# Side-chain swaps in a minibinder against a glyoxylase-like hydrolase

The starting design was a 91-residue minibinder modelled against a glyoxylase-like metal-dependent hydrolase (beta-lactamase superfamily II) from Verrucomicrobiaceae. All structures and binding changes were computed, and none was checked by experiment.

Target sequence: MTSPSSTVSLCAVEGIQRFEGGYLLTNSYLIATPTGGHLMIDAPIDADQWLDERGILPGALLLTHQHFDHVMSAAAIAARGVPVYAWNPFARELTLEEVVRQWGMPFDVTPYTVDHPLEGQTTLELEGLNFDLLHVPGHSTDSVVFHLPSHHLMFAGDTLFHGSTGRGDLPGGDMEVLCRGITEKLYPLPENTRVLPGHGGATTIGLERQSNGVVRAPS

Starting binder sequence: MFYYEVKFFVRYFGDRAREEGDEELEESARRLKRLLEEADRRPLSPERRRELDRLFEEFLRLLGRFMPGDPGLPERIREFYEKAKRADGRR

Structure prediction before any mutation:
């Protein structure tokens, strides 16, 4: 029953559960809200089944970006009446499924509707949580970071990782743009801001600003 | 995070090997996966890096025998591996 783990401690932000799904080990996060409901961040493979096992229907699904591994369950979750939020409307080109099929990865994303495109917005209030929205392209054109200042955390998708960044060499990618976005939009946030990434373990803005080997703070 | 595509293929074909009873490929995938995960967390010692290279080449050899109808796939996976190694080496 009890789980002694530094990873669990780092992700043990009150009211947040992490599900890691698929062959690419993609993180999703389930956020308890002040209204007694839940919000879901990203939808990797089996995220819909994970929700069913918990008897939870989130009030919204928020997509950090629409690469295939982050959205494989999005249509299934949306079919349950869950509204979908993302920077841009759904477009198959955003998923990169055709690119990865050429590599030999046999994925097909089931289309869904983005009920609430967020492009141009700087804030989002859902179920008592107030997000700042940070558009940080360069890994994908539609990457958006969901920052909760009140909780000292952000859901960064594939922009910033512990010790690295998202890659910028896929279609829609641009490493210079990504690093500039991290430096200009993420590194200025308070040092104790927890970074909950799309892959791997949590970190903080302070740690990455000090020691990230891929994107360094300006001198 | 350096070995993203390689780890996908190792996990994917490890499962395919298990389903088809190819124990040699399955074990190769399991061993390689463990070392790739270690390499993503921190730089490997020179000895461990040589072991990673050896396990990777063994995986590709077994994969080529497992899937003779797609001779380009092992080559594409190698390209991913070499790119990841360069990025890892800059850490």
């Amino acid at each position: 029953m009890t789980s002694p783990s530094s990873t669990v401690s780092l992700c043990a932000v009150e009211g947040i559960q992490r599900f890691e799904g698929g062959y690419l080990l993609t993180n999703s996060y389930l956020i308890a809200t002040p209204t007694g409901g839940h919000l879901m961040i990203d939808a990797p493979i089996d995220a819909d089944q994970w929700l069913d096992e918990r008897g939870i229907l989130p009030g919204a699904l928020l997509l950090t970006h629409q690469h295939f591994d982050h959205v494989m369950s999005a249509a299934a979750i949306a079919a349950r009446g869950v509204p979908v939020y993302a920077w841009n409307p759904f477009a198959r080109e955003l998923t990169l499924e055709e690119v990865v099929r050429q590599w030999g990865m046999p994925f097909d994303v089931t289309p869904y509707t983005v009920d609430h495109p967020l492009e141009g917005q700087t804030t989002l209030e859902l179920e008592g949580l107030n997000f700042d929205l940070l558009h940080v392209p360069g890994h994908s054109t539609d990457s958006v970071v969901f920052h909760l200042p009140s909780h000292h955390l952000m859901f960064a998708g594939d922009t910033l990782f512990h010790g690295s960044t998202g890659r910028g060499d896929l279609p829609g990618g641009d490493m210079e743009v990504l690093c500039r976005g991290i430096t200009e939009k993420l590194y200025p946030l308070p040092e104790n801001t927890r970074v909950l990434p799309g892959h791997g373990g949590a970190t903080t803005i302070g740690l990455e600003r000090q020691s990230n080997g891929v994107v360094r703070a300006p001198s | 995070m350096f070995y993203y595509e390689v780890k996908f293929f190792v996990r994917y074909f490890g499962d395919r090997a298990r389903e088809e009873g190819d124990e040699e490929l399955e074990e190769s995938a399991r061993r390689l996966k463990r070392l790739l995960e270690e390499a993503d967390r921190r730089p490997l010692s020179p000895e461990r890096r040589r072991e990673l290279d050896r396990l990777f080449e063994e995986f590709l050899r077994l994969l080529g025998r497992f899937m003779p109808g797609d001779p380009g796939l092992p080559e594409r996976i190698r390209e991913f591996y070499e790119k990841a190694k360069r990025a890892d080496g800059r850490r």

The binder lay mostly against target loops, with helix 1 doing most of the packing. Binder M1 and Y4 met target H199, while binder F8, F9 and Y12 covered a largely hydrophobic surface formed by target Y23, L24 and G104 to F107. Binder R11 and D15 hydrogen-bonded to target Y23, and binder E5 formed a salt bridge with target R167. From helix 4, F80 rested on target W103, and K83 paired with target D169 close to R167.

Each mutant was compared with the incumbent, the best design up to that point. Swaps always refer to binder positions.

## 1. F80I

For F80I, in helix 4, binding was predicted to hold. Isoleucine packed against target W103 as phenylalanine had, suggesting that an aliphatic group could serve here. Helix 1 gained some contacts and lost others, and the starting design remained the incumbent.

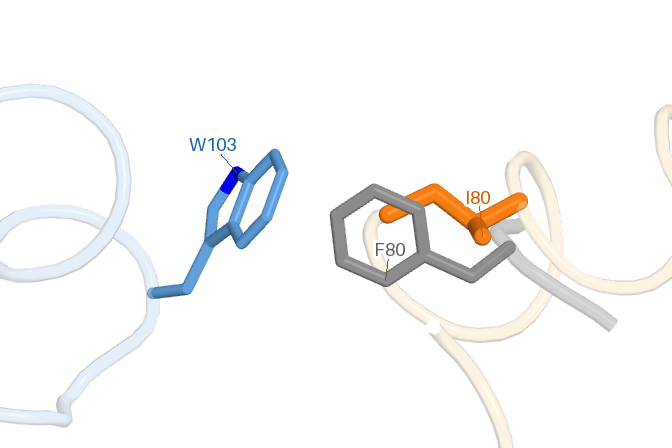
F80I beside target W103, with the old side chain in gray, the new one in orange and the target in blue. Here and below, any dashes link polar atoms that lie close in one sampled model; some don't hold up in repeat predictions, and the text doesn't count them.

## 2. R76V

When R76V was applied in helix 4, modelled binding strengthened. Arginine had only grazed target Q102 and W103, whereas valine packed on W103, whose indole ring plausibly preferred a compact nonpolar neighbour. The pose also shifted, bringing binder Y12 and F13 onto target M105, so the gain may not have been purely local. This mutant became the incumbent.

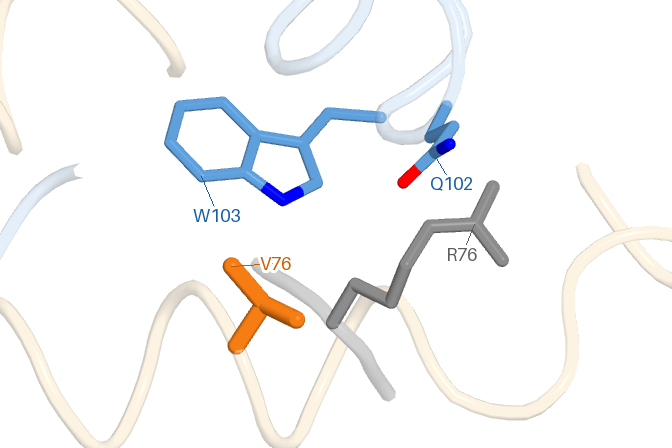
R76V with target Q102 and W103.

## 3. R90D

The expected effect of R90D on affinity was negligible. Near the end of helix 4, arginine had made marginal contact with target G213, and aspartate found no lasting partner. Binder M1 lost its packing on target F161 at no evident cost. The swap was not kept.

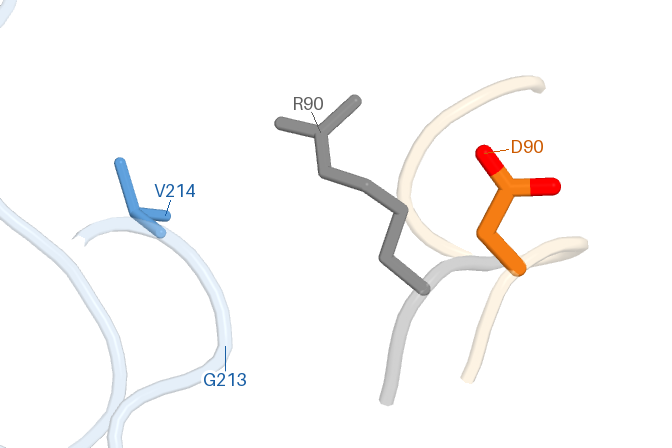
R90D with target G213 and V214.

## 4. F9I

Predicted affinity for F9I was severely compromised. In the incumbent, F9 reached from helix 1 to target W103 and M105, but the mutant could not be placed reliably. A shorter, branched side chain probably could not span both residues. F9 was retained.

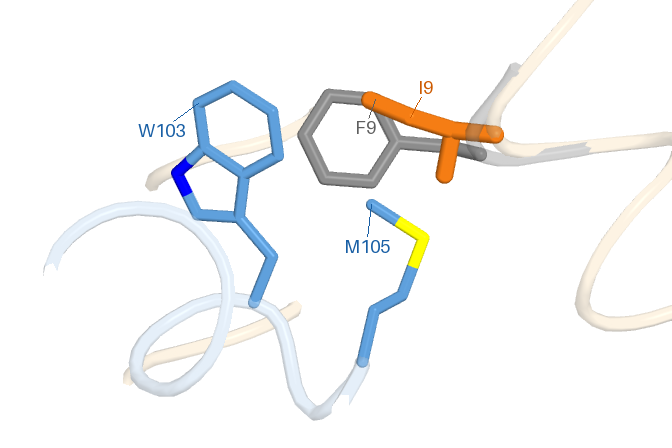
F9I with target W103 and M105.

## 5. E5K

The likely effect of E5K, as modelled, was much weaker binding. This helix 1 glutamate had formed a salt bridge with target R167, and lysine would replace that attraction with repulsion. The explanation remained an inference, since no dependable pose emerged. E5 stayed.

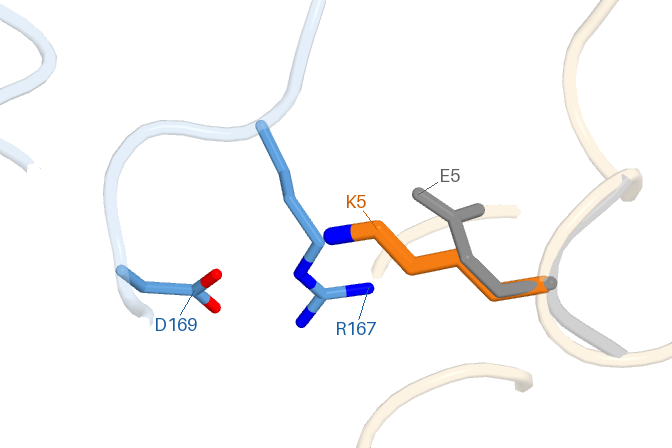
E5K laid onto the incumbent's pose, with target R167 and D169.

## 6. D70L

For D70L, binding was predicted to improve greatly. The loop aspartate had brushed target Q102, and leucine only skimmed Q102, W103 and G104. Elsewhere, binder R90 gained a hydrogen bond to the backbone of target G213. These contacts hardly explained so large a gain, although removing a charge beside a hydrophobic patch may have helped. The swap was carried forward with R76V.

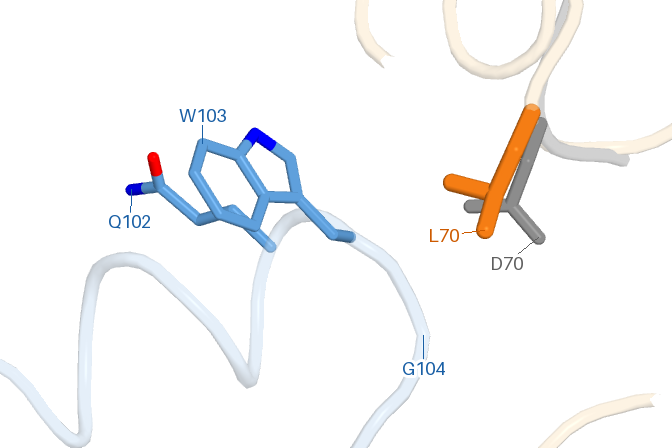
D70L with target Q102, W103 and G104.

## 7. Y12L

When Y12L was applied, computed binding weakened sharply. Tyrosine had extended from helix 1 to target Y23, M105 and F107, and the mutant had no trustworthy placement. Leucine, though hydrophobic, presumably lacked the reach and flat face that suited these partners. The incumbent stood.

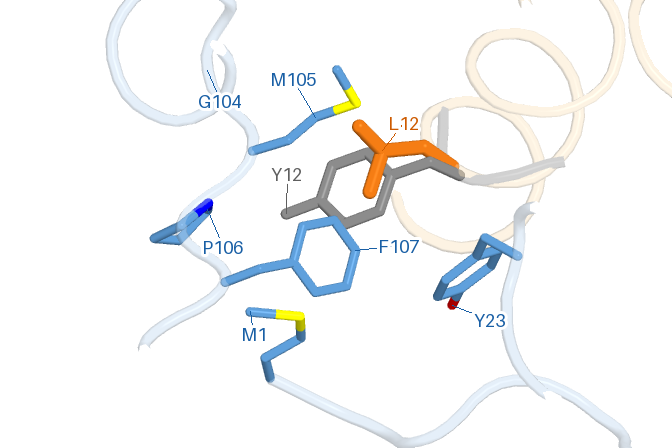
Y12L superimposed on the incumbent's pose, with target residues including Y23, M105 and F107.

## 8. R90F

The predicted effect of R90F on affinity was beneficial. Phenylalanine gave up arginine's hydrogen bond to the backbone of target G213 but still packed there. Glycine leaves its backbone exposed, and a flat ring may have covered it without the cost of stripping water from a charge. F90 joined the incumbent.

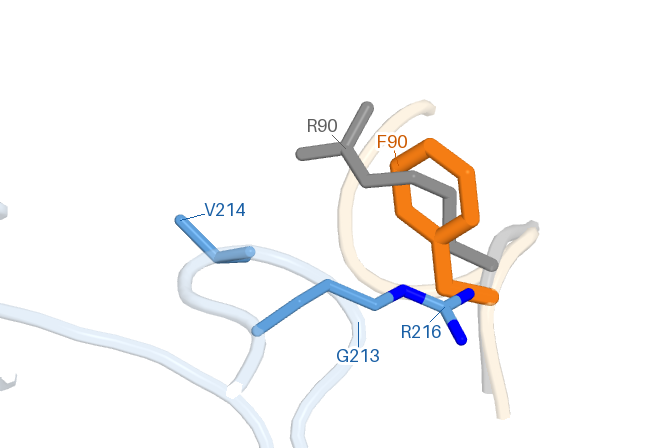
R90F with target G213, V214 and R216.

## 9. F80Q

Modelled affinity for F80Q was compromised. Phenylalanine had packed against target W103 and R167, whereas glutamine offered only a hydrogen bond to R167. Binder F90 also came off target G213. The polar contact apparently did not repay the lost packing, and the swap was dropped.

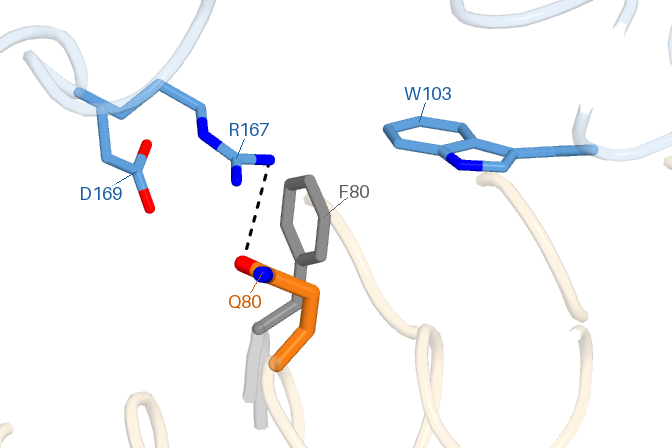
F80Q with target W103, R167 and D169.

## 10. F8N

The expected consequence of F8N was far weaker binding. From helix 1, F8 had nestled among target Y23, L24, F68, M105 and F107. The mutant's binding mode was uncertain, but a small polar amide would be a poor filling for such a nonpolar site. F8 was kept.

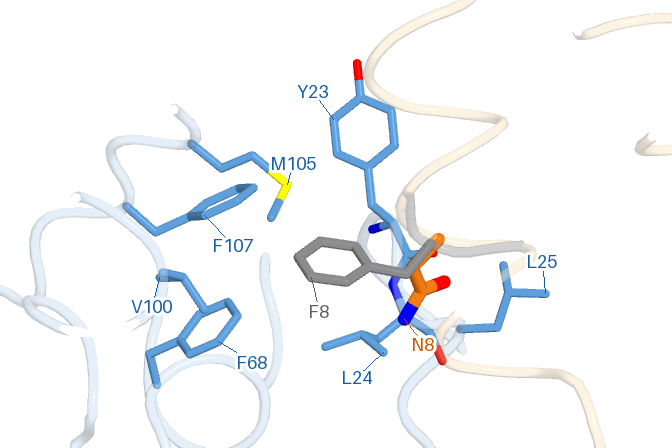
F8N laid onto the incumbent's pose, with target residues including Y23, L24, F68, M105 and F107.

## 11. F9I

For F9I, now in an incumbent carrying L70 and F90, binding was again predicted to worsen greatly. This time a pose was available: isoleucine kept the contact with target M105 but lost W103. That supported the inference that the ring bridged the two, and the incumbent was unchanged.

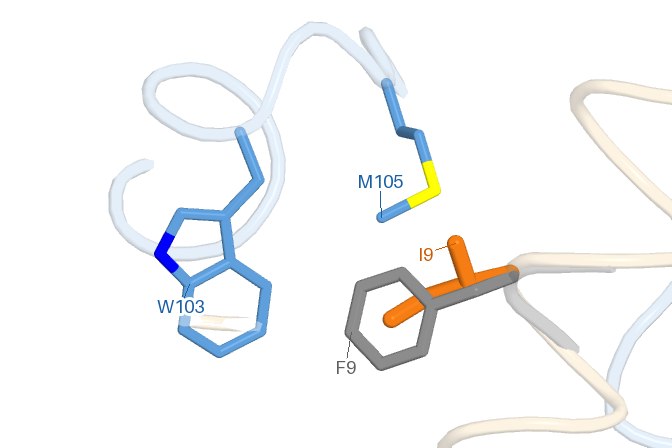
F9I in the later background, with target W103 and M105.

## 12. F80Y

When F80Y was applied, predicted binding weakened greatly. Tyrosine preserved the packing on target W103 and R167 and added a hydrogen bond to R167. Elsewhere, binder Y4 exchanged packing on target F161 for a hydrogen bond to H199, and binder F90 left target G213. The local contacts did not explain the loss, though accommodating the hydroxyl may have disturbed the wider fit. F80 remained.

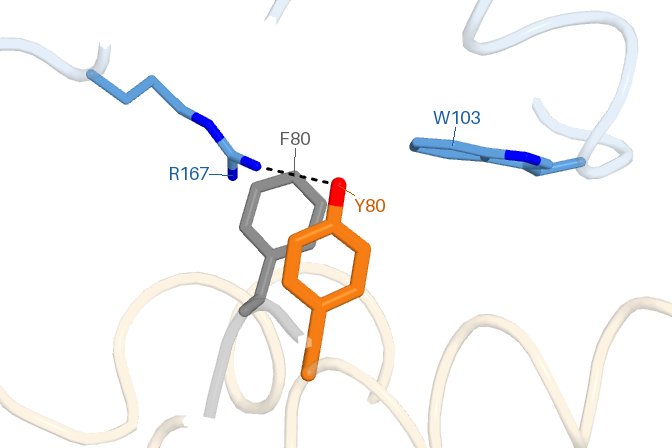
F80Y with target W103 and R167.

## 13. A87G

The computed effect of A87G on affinity was strongly detrimental. Alanine had lightly touched target V214, and glycine made no stable contact. Binder Y4 again traded target F161 for a hydrogen bond to H199. With so little direct contact lost, destabilization of helix 4 by the flexible glycine was a plausible cause. The swap was discarded.

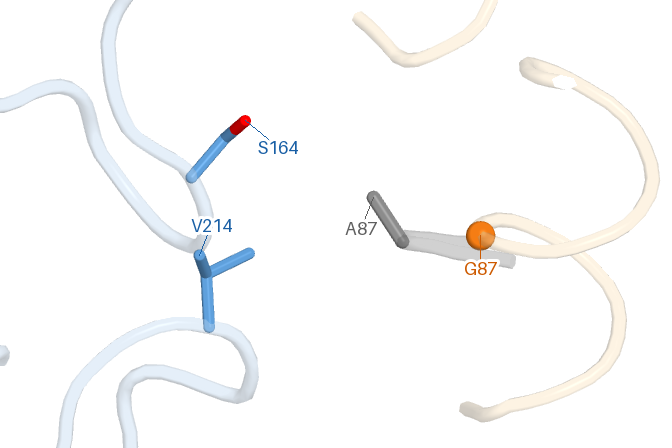
A87G with target S164 and V214.

## 14. F9G

Expected affinity for F9G was heavily compromised. The swap removed the side chain that had lain against target W103 and M105, and no convincing pose was found. As with isoleucine, losing that bridge was the probable cause, perhaps compounded here by a looser helix 1. The incumbent kept F9.

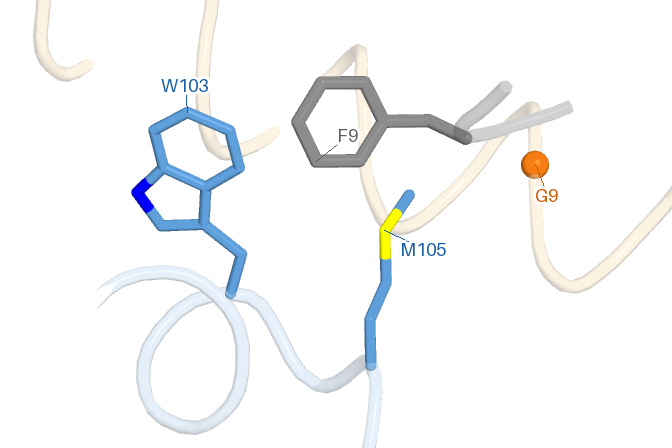
F9G with target W103 and M105.

## 15. L73P

The likely result of L73P was, by prediction, much weaker binding. Both leucine and proline packed on target W103, although binder F90 lost target G213 in the mutant. Proline restricts the backbone and lacks an amide hydrogen, so it may have distorted helix 4. L73 was retained.

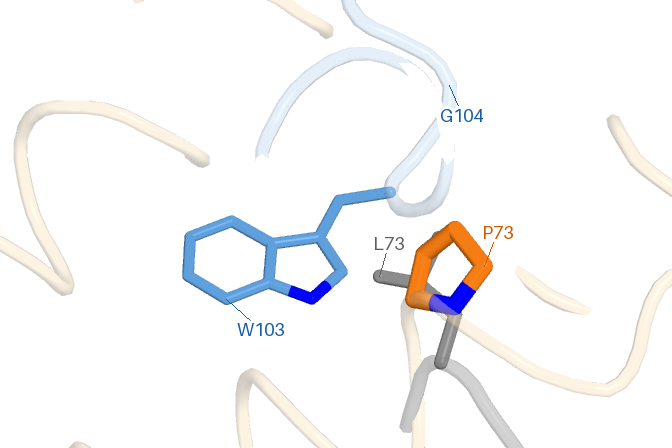
L73P with target W103 and G104.

## 16. F2L

For F2L, in the N-terminal loop, modelled binding held about level. Phenylalanine had packed on target G163 and S164, which leucine scarcely reached, while binder M1 gained target G200. Either the changes offset each other or this contact mattered little. The swap was not adopted.

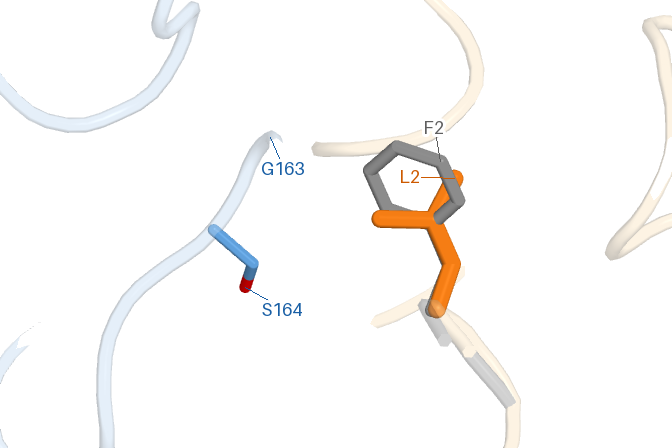
F2L with target G163 and S164.

## 17. K83D

When K83D was applied in helix 4, predicted binding strengthened. Lysine had paired with target D169 while lying near the like charge of R167. Aspartate reversed this arrangement, forming a salt bridge with R167 while lying near D169, and binder M1 gained packing on target G200. Each residue faced both attraction and repulsion, so R167 appeared to be the more valuable partner. This mutant became the incumbent.

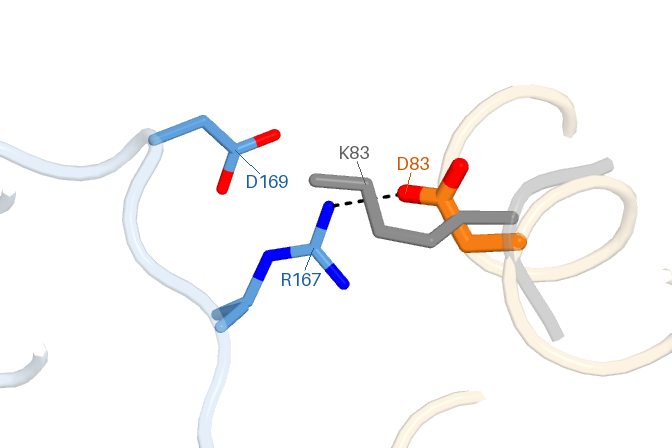
K83D with target R167 and D169.

## The best design and the target's preferences

The best design combined D70L, R76V, K83D and R90F. It was predicted to bind far better than the start, with a confidently modelled interface.

Final binder sequence: MFYYEVKFFVRYFGDRAREEGDEELEESARRLKRLLEEADRRPLSPERRRELDRLFEEFLRLLGRFMPGLPGLPEVIREFYEDAKRADGFR

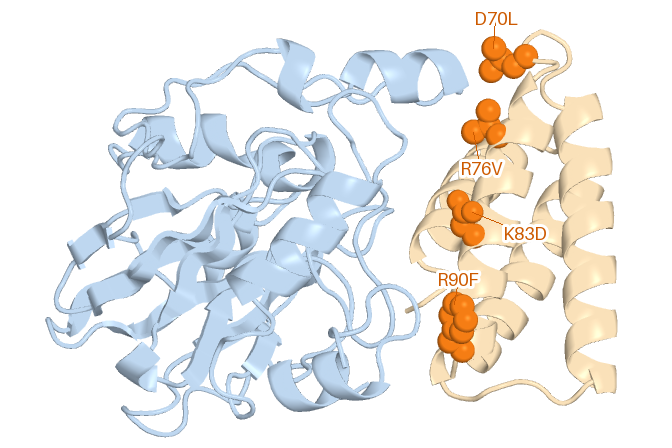
The final complex, with the target in pale blue, the binder in pale orange and side chains that differ from the start as orange spheres.

The predictions favored an aromatic face on helix 1: F8 in the hydrophobic site around target L24 and F68, F9 across target W103 and M105, and Y12 against target Y23, M105 and F107. Binder M1, Y4, R11, F13 and D15 extended the interface, but were never varied.

Around target W103, they favored nonpolar side chains at binder positions 70, 73, 76 and 80. Isoleucine matched phenylalanine at position 80 in the starting background, whereas glutamine and tyrosine later fared worse despite each adding a hydrogen bond. Target R167 was best met by acidic residues at binder positions 5 and 83, and target G213 by phenylalanine at position 90. Position 2 tolerated leucine.

The models argued against smaller replacements for the helix 1 aromatics, positive charge facing target R167, polar groups at binder position 80, and glycine or proline within the contacting helices, even where the original residue hardly met the target.